Engineer: The binder covers a largely helical, hydrophobic surface of a cyanobacterial FHA domain-containing protein, along with neighboring loop residues.

The target sequence is MKKSAGNVISDNVLSLPWDALFNNVENDFDVANTVADSILKAKDRCQITPFYVQAVIANSSVFLVSNTGSSETLHLTHAGTCWLLGKSGTCALPVADSTVDPCHAVIRCTPESGFFIADVGSQAGTRLNRRRLVPQKRQALRDGDMIELGELVLEFFVDNFDRVKDPLDACEITYTGYEITYTGMETYPGS

The starting binder, a 65-residue minibinder, is SDWIREGVIELLEEILEKAQKYEKELEREKKIANGEEREFIKQQIKKLRKMMKNNKKKIKDLKAQ

Predicted structure:
């Protein structure tokens, strides 16, 4: 789909936090290319809904990519371990849906345990694979999971470029993310 | 979709632009570096040029779709 140049804010391309991608020059090009490859693959993975959040793990960093915001836009987060989802402009992943709270849910990752999701006390609630989450209680989040934020349905995917593929190396545990900063998102109770 | 492909093309073009600027910086540093430092910088330039070549091909392929 192509928007007219005369009447449309041409924001149908990636909204990228370039500073986060290029803070380390030697690694930024490889990570940026990895993110680009992952974005191209994400559109083919959706089974139930056109909306998604994709975690990209590259060079010991974790980024999230989503298409849940404004029409025909993609959002890429800073590398991190904790991301707020909601309508508020302060969220790492904006969600443009009338049933979604300004601050609705949070996704976290740790090297030891992978990805988690928690509802932050939203009015409409959050469901993971059709089961309603207890507010503020974290639940494991896996590749291919279905998430409902209020009435918005999205799928969660993981694209791990750091994973060891050699069978002899399969005994080693590959951590999927690093903590980069605490931003206040770490002060709410863990689930 | 056309807008996702266009977005990725723009990302790859931005990566190339930044890489070209970095390549020029490395060439300047190479001119003043001594033997061991110069050799290290030569390897970095080679790696960067390979990545840029690959990205140019990706952009060409995406535009042809």
């Amino acid at each position: 789909m192509k928007k007219s140049a005369g009447n449309v804010i041409s924001d149908n391309v990636l909204s990228l936090p370039w500073d986060a991608l290029f803070n380390n020059v030697e690694n930024d090009f490889d990570v940026a290319n990895t993110v680009a490859d992952s974005i191209l693959k994400a559109k083919d993975r959706c089974q139930i809904t056109p909306f998604y959040v994709q975690a990209v793990i590259a060079n010991s960093s974790v980024f999230l990519v989503s298409n849940t915001g404004s029409s025909e836009t993609l959002h890429l987060t800073h590398a991190g371990t904790c991301w707020l989802l909601g309508k508020s402009g302060t969220c790492a992943l904006p969600v443009a849906d009338s049933t979604v709270d300004p601050c609705h849910a949070v996704i976290r990752c740790t090297p030891e345990s992978g990805f988690f999701i928690a509802d932050v006390g939203s009015q409409a609630g959050t469901r993971l694979n059709r089961r309603r989450l207890v507010p503020q209680k974290r639940q494991a989040l896996r590749d291919g999971d279905m998430i409902e934020l209020g009435e918005l349905v999205l799928e969660f995917f993981v694209d791990n470029f750091d994973r060891v593929k050699d069978p002899l190396d399969a005994c080693e545990i590959t951590y999927t993310g690093y903590e980069i900063t605490y931003t206040g998102m770490e002060t709410y109770p863990g689930s | 979709s056309d807008w996702i492909r266009e977005g990725v093309i723009e990302l790859l073009e931005e990566i190339l632009e930044k890489a070209q600027k970095y390549e020029k910086e490395l060439e300047r540093e190479k001119k003043i570096a001594n033997g061991e430092e110069r050799e290290f910088i030569k390897q970095q330039i080679k790696k960067l040029r390979k990545m840029m070549k690959n990205n140019k091909k990706k952009i060409k392929d995406l535009k042809a779709q």

What holds them together?

Analyst: All structures and binding outcomes here are computed estimates, not measurements. The binder's first helix runs from the target's loop residues Glu72, Thr73 and Leu74, past Leu40 and Ala36, to Trp18 and Phe29. Its second helix adds hydrophobic contacts and polar links to the target's Asn33 and Asp37.

Engineer: Each trial alters the working design, the best binder so far. What comes of tyrosine in place of Trp3 and lysine in place of Glu39?

Analyst: Predicted binding is much stronger, and both substitutions are kept. Tyr3 retains tryptophan's loop contacts and adds a hydrogen bond to the target's Asn67, plausibly through its hydroxyl. Position 39, on the second helix, has no steady contact either way, though its charge reversal could contribute.

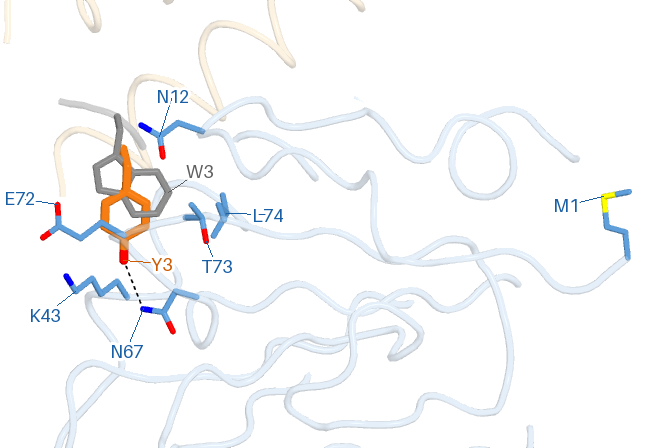
Tyrosine in place of Trp3 near the target's Asn67 and Leu74, with the old side chain gray, the new orange and target residues blue. Dashes in these pictures mark polar contacts in a single prediction; a bond that most other predictions lack is treated as absent in the text.

Engineer: Next come valine in place of Leu11, lysine in place of Glu14 and glutamate in place of Leu62.

Analyst: That is a large predicted loss, with no reliable placement of the binder. The original residues touch the target's Ala36, Trp18 and Leu40, respectively. Shortening one leucine and replacing another with a charge may strip away hydrophobic contact.

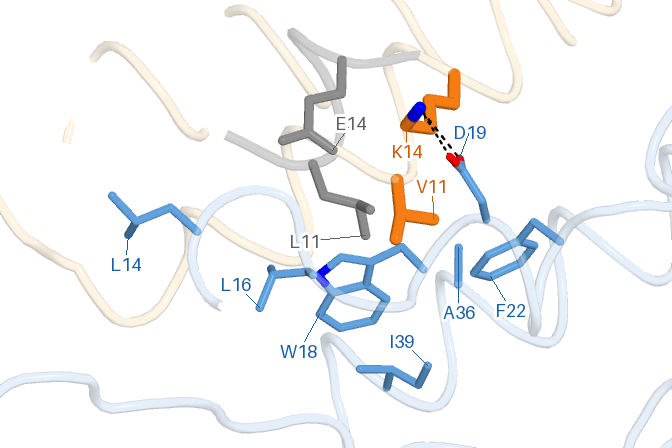
Valine in place of Leu11 and lysine in place of Glu14, with the target's Trp18 and Ala36.

Engineer: What about phenylalanine in place of Tyr3 and methionine in place of Leu48?

Analyst: Predicted binding is far weaker, and the docking becomes uncertain. Phenylalanine lacks a hydroxyl to offer the target's Asn67, while flexible methionine may fit the target's Phe29 less well than leucine. Either could matter.

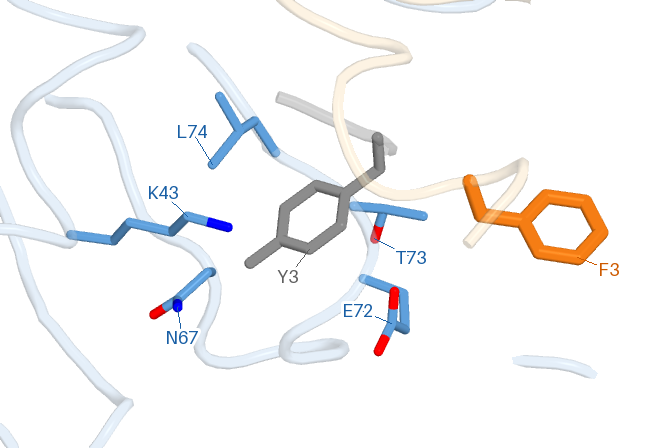
Phenylalanine in place of Tyr3, with the target's Asn67 and Thr73.

Engineer: And tyrosine in place of Glu10, with phenylalanine in place of Leu11?

Analyst: Predicted binding is sharply reduced, leaving no dependable complex. Glu10 has no steady contact, but Leu11 rests against the target's Ala36, where a rigid ring may fit poorly.

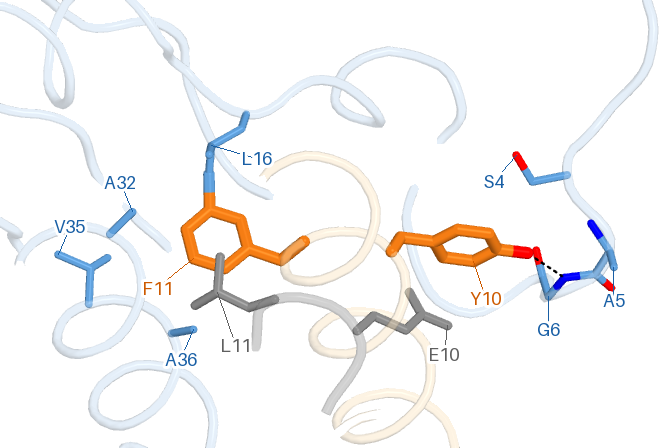
Tyrosine in place of Glu10 and phenylalanine in place of Leu11, with the target's Leu16 and Ala36.

Engineer: How do phenylalanine in place of Glu14 and aspartate in place of Tyr22 fare?

Analyst: They bring a large predicted loss. Phe14 extends glutamate's contact with the target's Trp18 to Asp19 and Phe22. The binder's Asp22 still meets the target's Phe29, but putting a carboxylate against that ring may cost more than the added contacts repay.

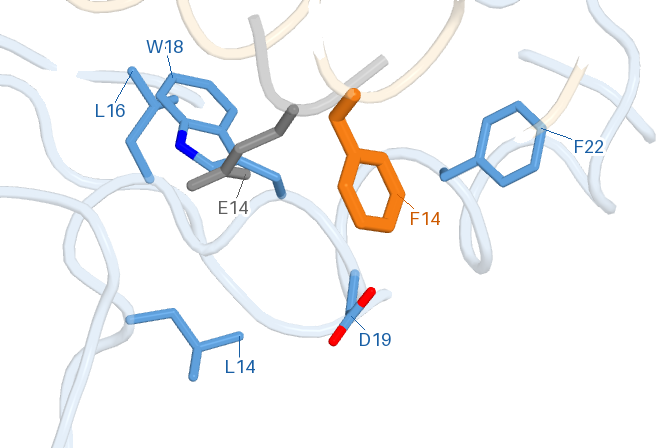
Phenylalanine in place of Glu14, with the target's Trp18, Asp19 and Phe22.

Engineer: Take alanine in place of Gly7, proline in place of Glu10 and phenylalanine in place of Tyr22.

Analyst: Predicted binding is improved, and all three enter the working design. Alanine's methyl reaches the target's Leu74, which glycine does not, although Tyr3 loses that contact and Leu11 leaves the target's Ala36. The binder's Phe22 keeps a ring against the target's Phe29. Pro10 makes no steady contact, and proline usually strains a helix, so its role is unclear.

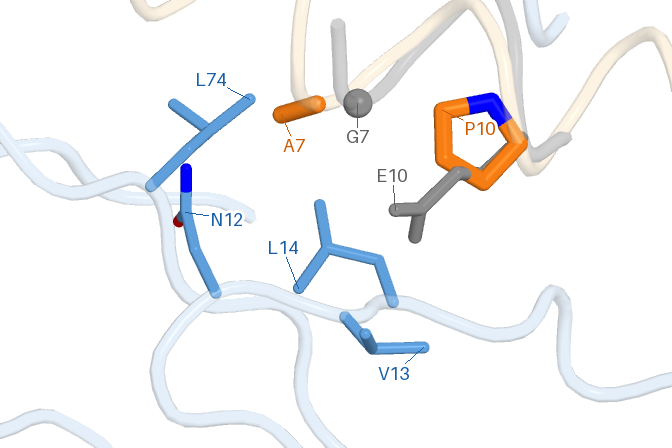
Alanine in place of Gly7 and proline in place of Glu10, with the target's Val13 and Leu74.

Engineer: What follows from tryptophan in place of Ile4 and tyrosine in place of Phe22?

Analyst: Predicted binding is much weaker. Ile4 touches the target's Leu40 and Lys43; bulkier tryptophan trades Leu40 for Ile39. Tyr22 keeps the target's Phe29 and adds Glu26. Since earlier working designs tolerate Tyr22, tryptophan is the likelier cause.

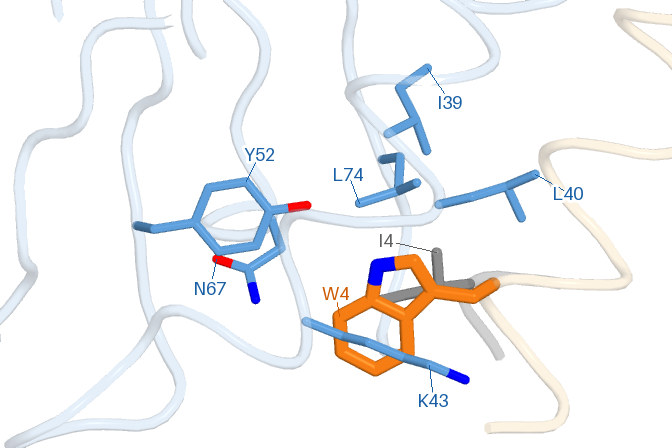
Tryptophan in place of Ile4, with the target's Ile39, Leu40 and Lys43.

Engineer: Consider methionine in place of Leu11 and lysine in place of Ile15.

Analyst: The predicted loss is large, and no convincing binding mode emerges. Leu11 here lies along the target's Leu14, Ser15 and Leu16, and Ile15 against Trp18, Ala32 and Asn33. Lysine there would probably bury a charge.

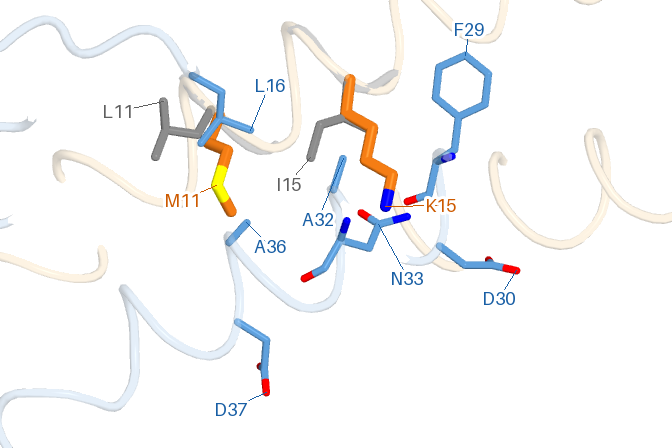
Methionine in place of Leu11 and lysine in place of Ile15, overlaid on the earlier pose near the target's Leu16 and Ala32.

Engineer: What about arginine in place of both Lys18 and Asn55?

Analyst: There is a predicted gain, and both carry forward. Arg18 lies against the target's Phe22 and Phe29 rather than Trp18 and Phe29; its flat guanidinium group suits aromatic rings. On the second helix, Arg55 preserves the hydrogen bond to the target's Asn33, leans against that residue, and takes over the salt bridge to Asp37 from the binder's Lys58. The two may share the credit.

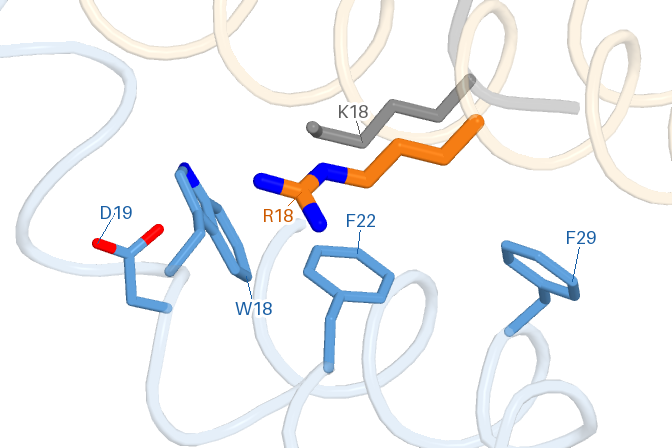
Arginine in place of Lys18, with the target's Trp18, Phe22 and Phe29.

Engineer: Then glycine in place of Leu11 and isoleucine in place of Ala19?

Analyst: Predicted binding is greatly reduced, and the binder's position is unresolved. Glycine removes the side chain now touching the target's Trp18 and may loosen the helix. Isoleucine may crowd the target's Phe29, which alanine already reaches.

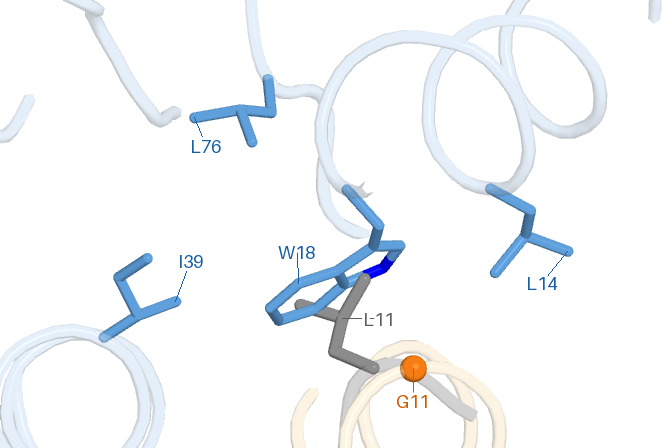
Glycine in place of Leu11, with the target's Leu14 and Trp18.

Engineer: How about leucine in place of Glu14, glutamine in place of Glu25 and lysine in place of Arg55?

Analyst: Predicted binding is far weaker, and the binder shifts. Leu14 touches the target's Phe22 as well as Trp18, but Ile15 loses Trp18. Lys55 keeps its hydrogen bond to the target's Asn33, while the Asp37 salt bridge reverts to the binder's Lys58, suggesting that charge alone cannot replace arginine. Position 25 stays clear of the target.

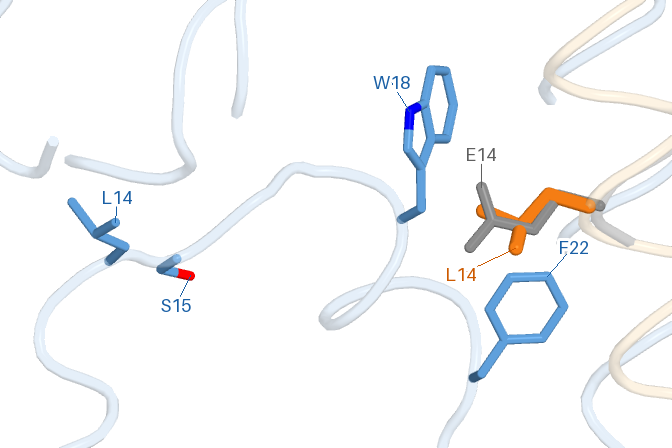
Leucine in place of Glu14, with the target's Trp18 and Phe22.

Engineer: And asparagine in place of Glu25, with glutamine in place of Arg55?

Analyst: Predicted binding is weaker. Neutral Gln55 retains only the hydrogen bond to the target's Asn33, and the binder's Lys58 again pairs with Asp37. This also points toward arginine, though position 25 changes too, without making contact.

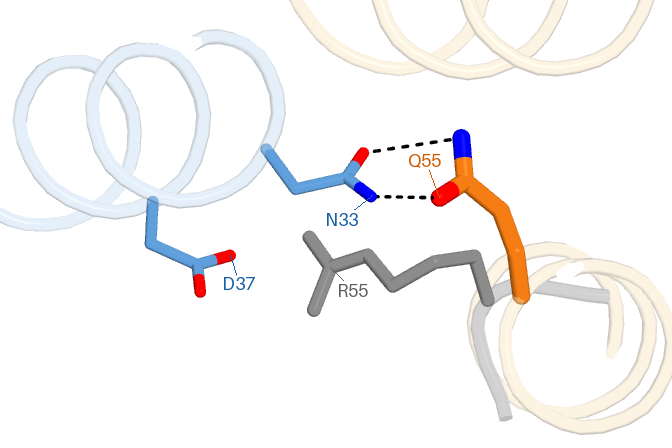
Glutamine in place of Arg55, with the target's Asn33 and Asp37.

Engineer: What of isoleucine in place of Val8 and leucine in place of Ala19?

Analyst: A large predicted loss follows, without a trustworthy pose. Val8 sits against the target's Ile39 and Leu40, and Ala19 against Phe29. Both replacements add bulk where space may be tight.

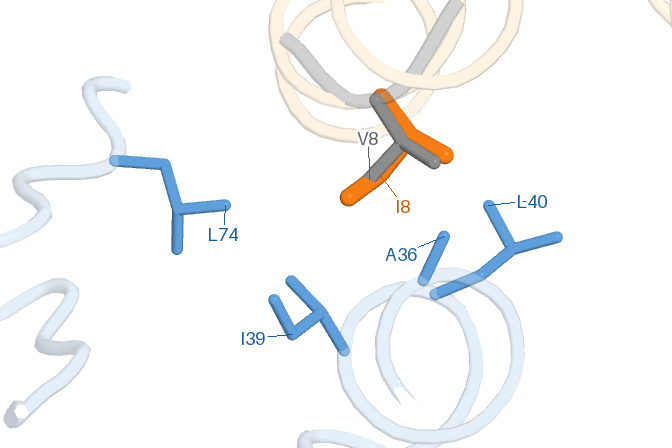
Isoleucine in place of Val8, overlaid on the earlier pose near the target's Ile39 and Leu40.

Engineer: Take methionine in place of Tyr3 and phenylalanine in place of Glu14.

Analyst: Predicted binding is much reduced, and the arrangement is uncertain. Methionine cannot reproduce tyrosine's ring or hydroxyl beside the target's Asn67. Phe14, replacing a contact with the target's Trp18, also appears in an earlier loss, so either may be responsible.

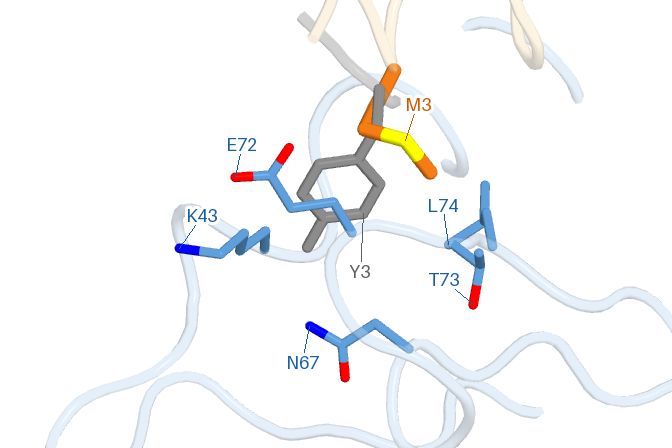
Methionine in place of Tyr3, overlaid on the earlier pose near the target's Asn67 and Glu72.

Engineer: What happens with valine in place of Ala7 and leucine in place of Lys47?

Analyst: Predicted binding is far weaker, with no settled docking. Branched valine may be too wide where alanine meets the target's Leu74. Lys47 has no steady contact, but replacing it could affect the binder's fold.

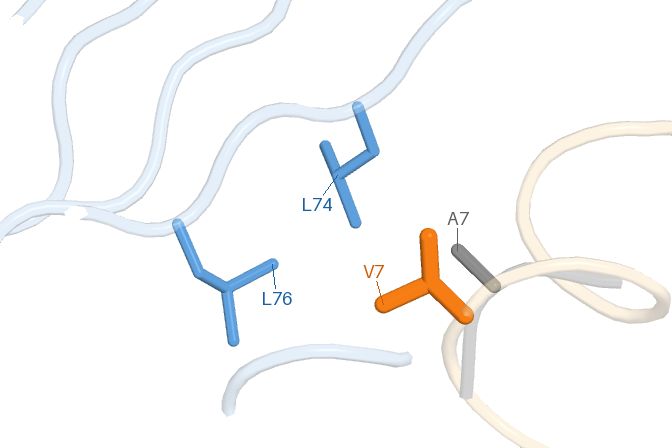
Valine in place of Ala7, overlaid on the earlier pose near the target's Leu74 and Leu76.

Engineer: And tyrosine in place of Ile15, with histidine in place of Phe22?

Analyst: The result is a large predicted loss and no credible placement. Ile15 nestles among the target's Trp18, Phe22, Ala32 and Asn33, where tyrosine may not fit. Histidine offers the target's Phe29 a smaller, more polar ring.

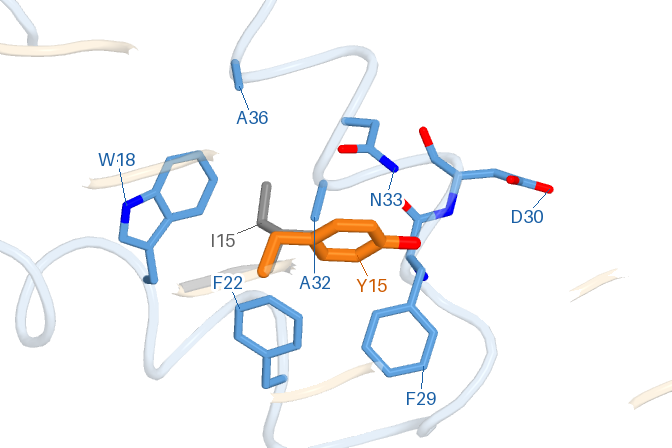
Tyrosine in place of Ile15, overlaid on the earlier pose near the target's Trp18 and Ala32.

Engineer: What about threonine in place of Ile15 and phenylalanine in place of Arg18?

Analyst: Predicted binding is sharply reduced, and the complex cannot be modelled reliably. Smaller, polar threonine may underfill isoleucine's site, while phenylalanine lacks arginine's reach and charge beside the target's Phe22 and Phe29.

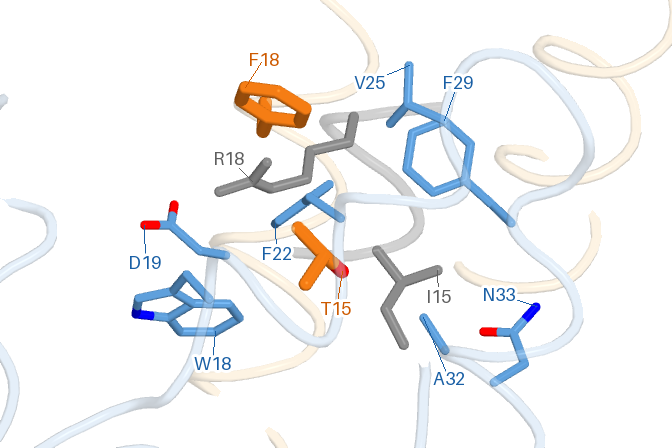
Threonine in place of Ile15 and phenylalanine in place of Arg18, with the target's Phe22, Phe29 and Ala32.

Engineer: Which design is best overall?

Analyst: The working design with Tyr3, Ala7, Pro10, Arg18, Phe22, Lys39 and Arg55. Its interface is confidently modelled, and predicted binding is much stronger than at the start.

Its sequence is SDYIREAVIPLLEEILERAQKFEKELEREKKIANGEERKFIKQQIKKLRKMMKNRKKKIKDLKAQ

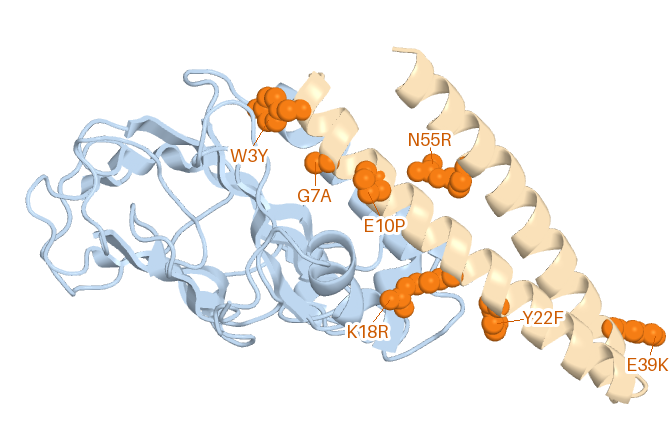
The final complex, with the target pale blue, the binder pale orange and side chains differing from the start as orange spheres.

Engineer: What does this target want from a binder?

Analyst: The predictions favor closely fitted aliphatic side chains along the first helix: Ile4 and Val8 against the target's Leu40, Leu11 and Ile15 against its Trp18, and small alanines at 7 and 19 facing its Leu74 and Phe29. Around Phe29 they also favor the binder's Arg18, an aromatic ring at 22, and the existing Leu48 and Met51. The favored polar anchors are Tyr3 for the target's Asn67 and Arg55 for its Asn33 and Asp37.

They argue against extra bulk at 4, 7, 8 and 19, resizing 11 or 15, charge at 15 or 22, and hydrophobic replacements for Glu14, even when these add contacts. Because substitutions come in groups, each single-position preference remains an inference.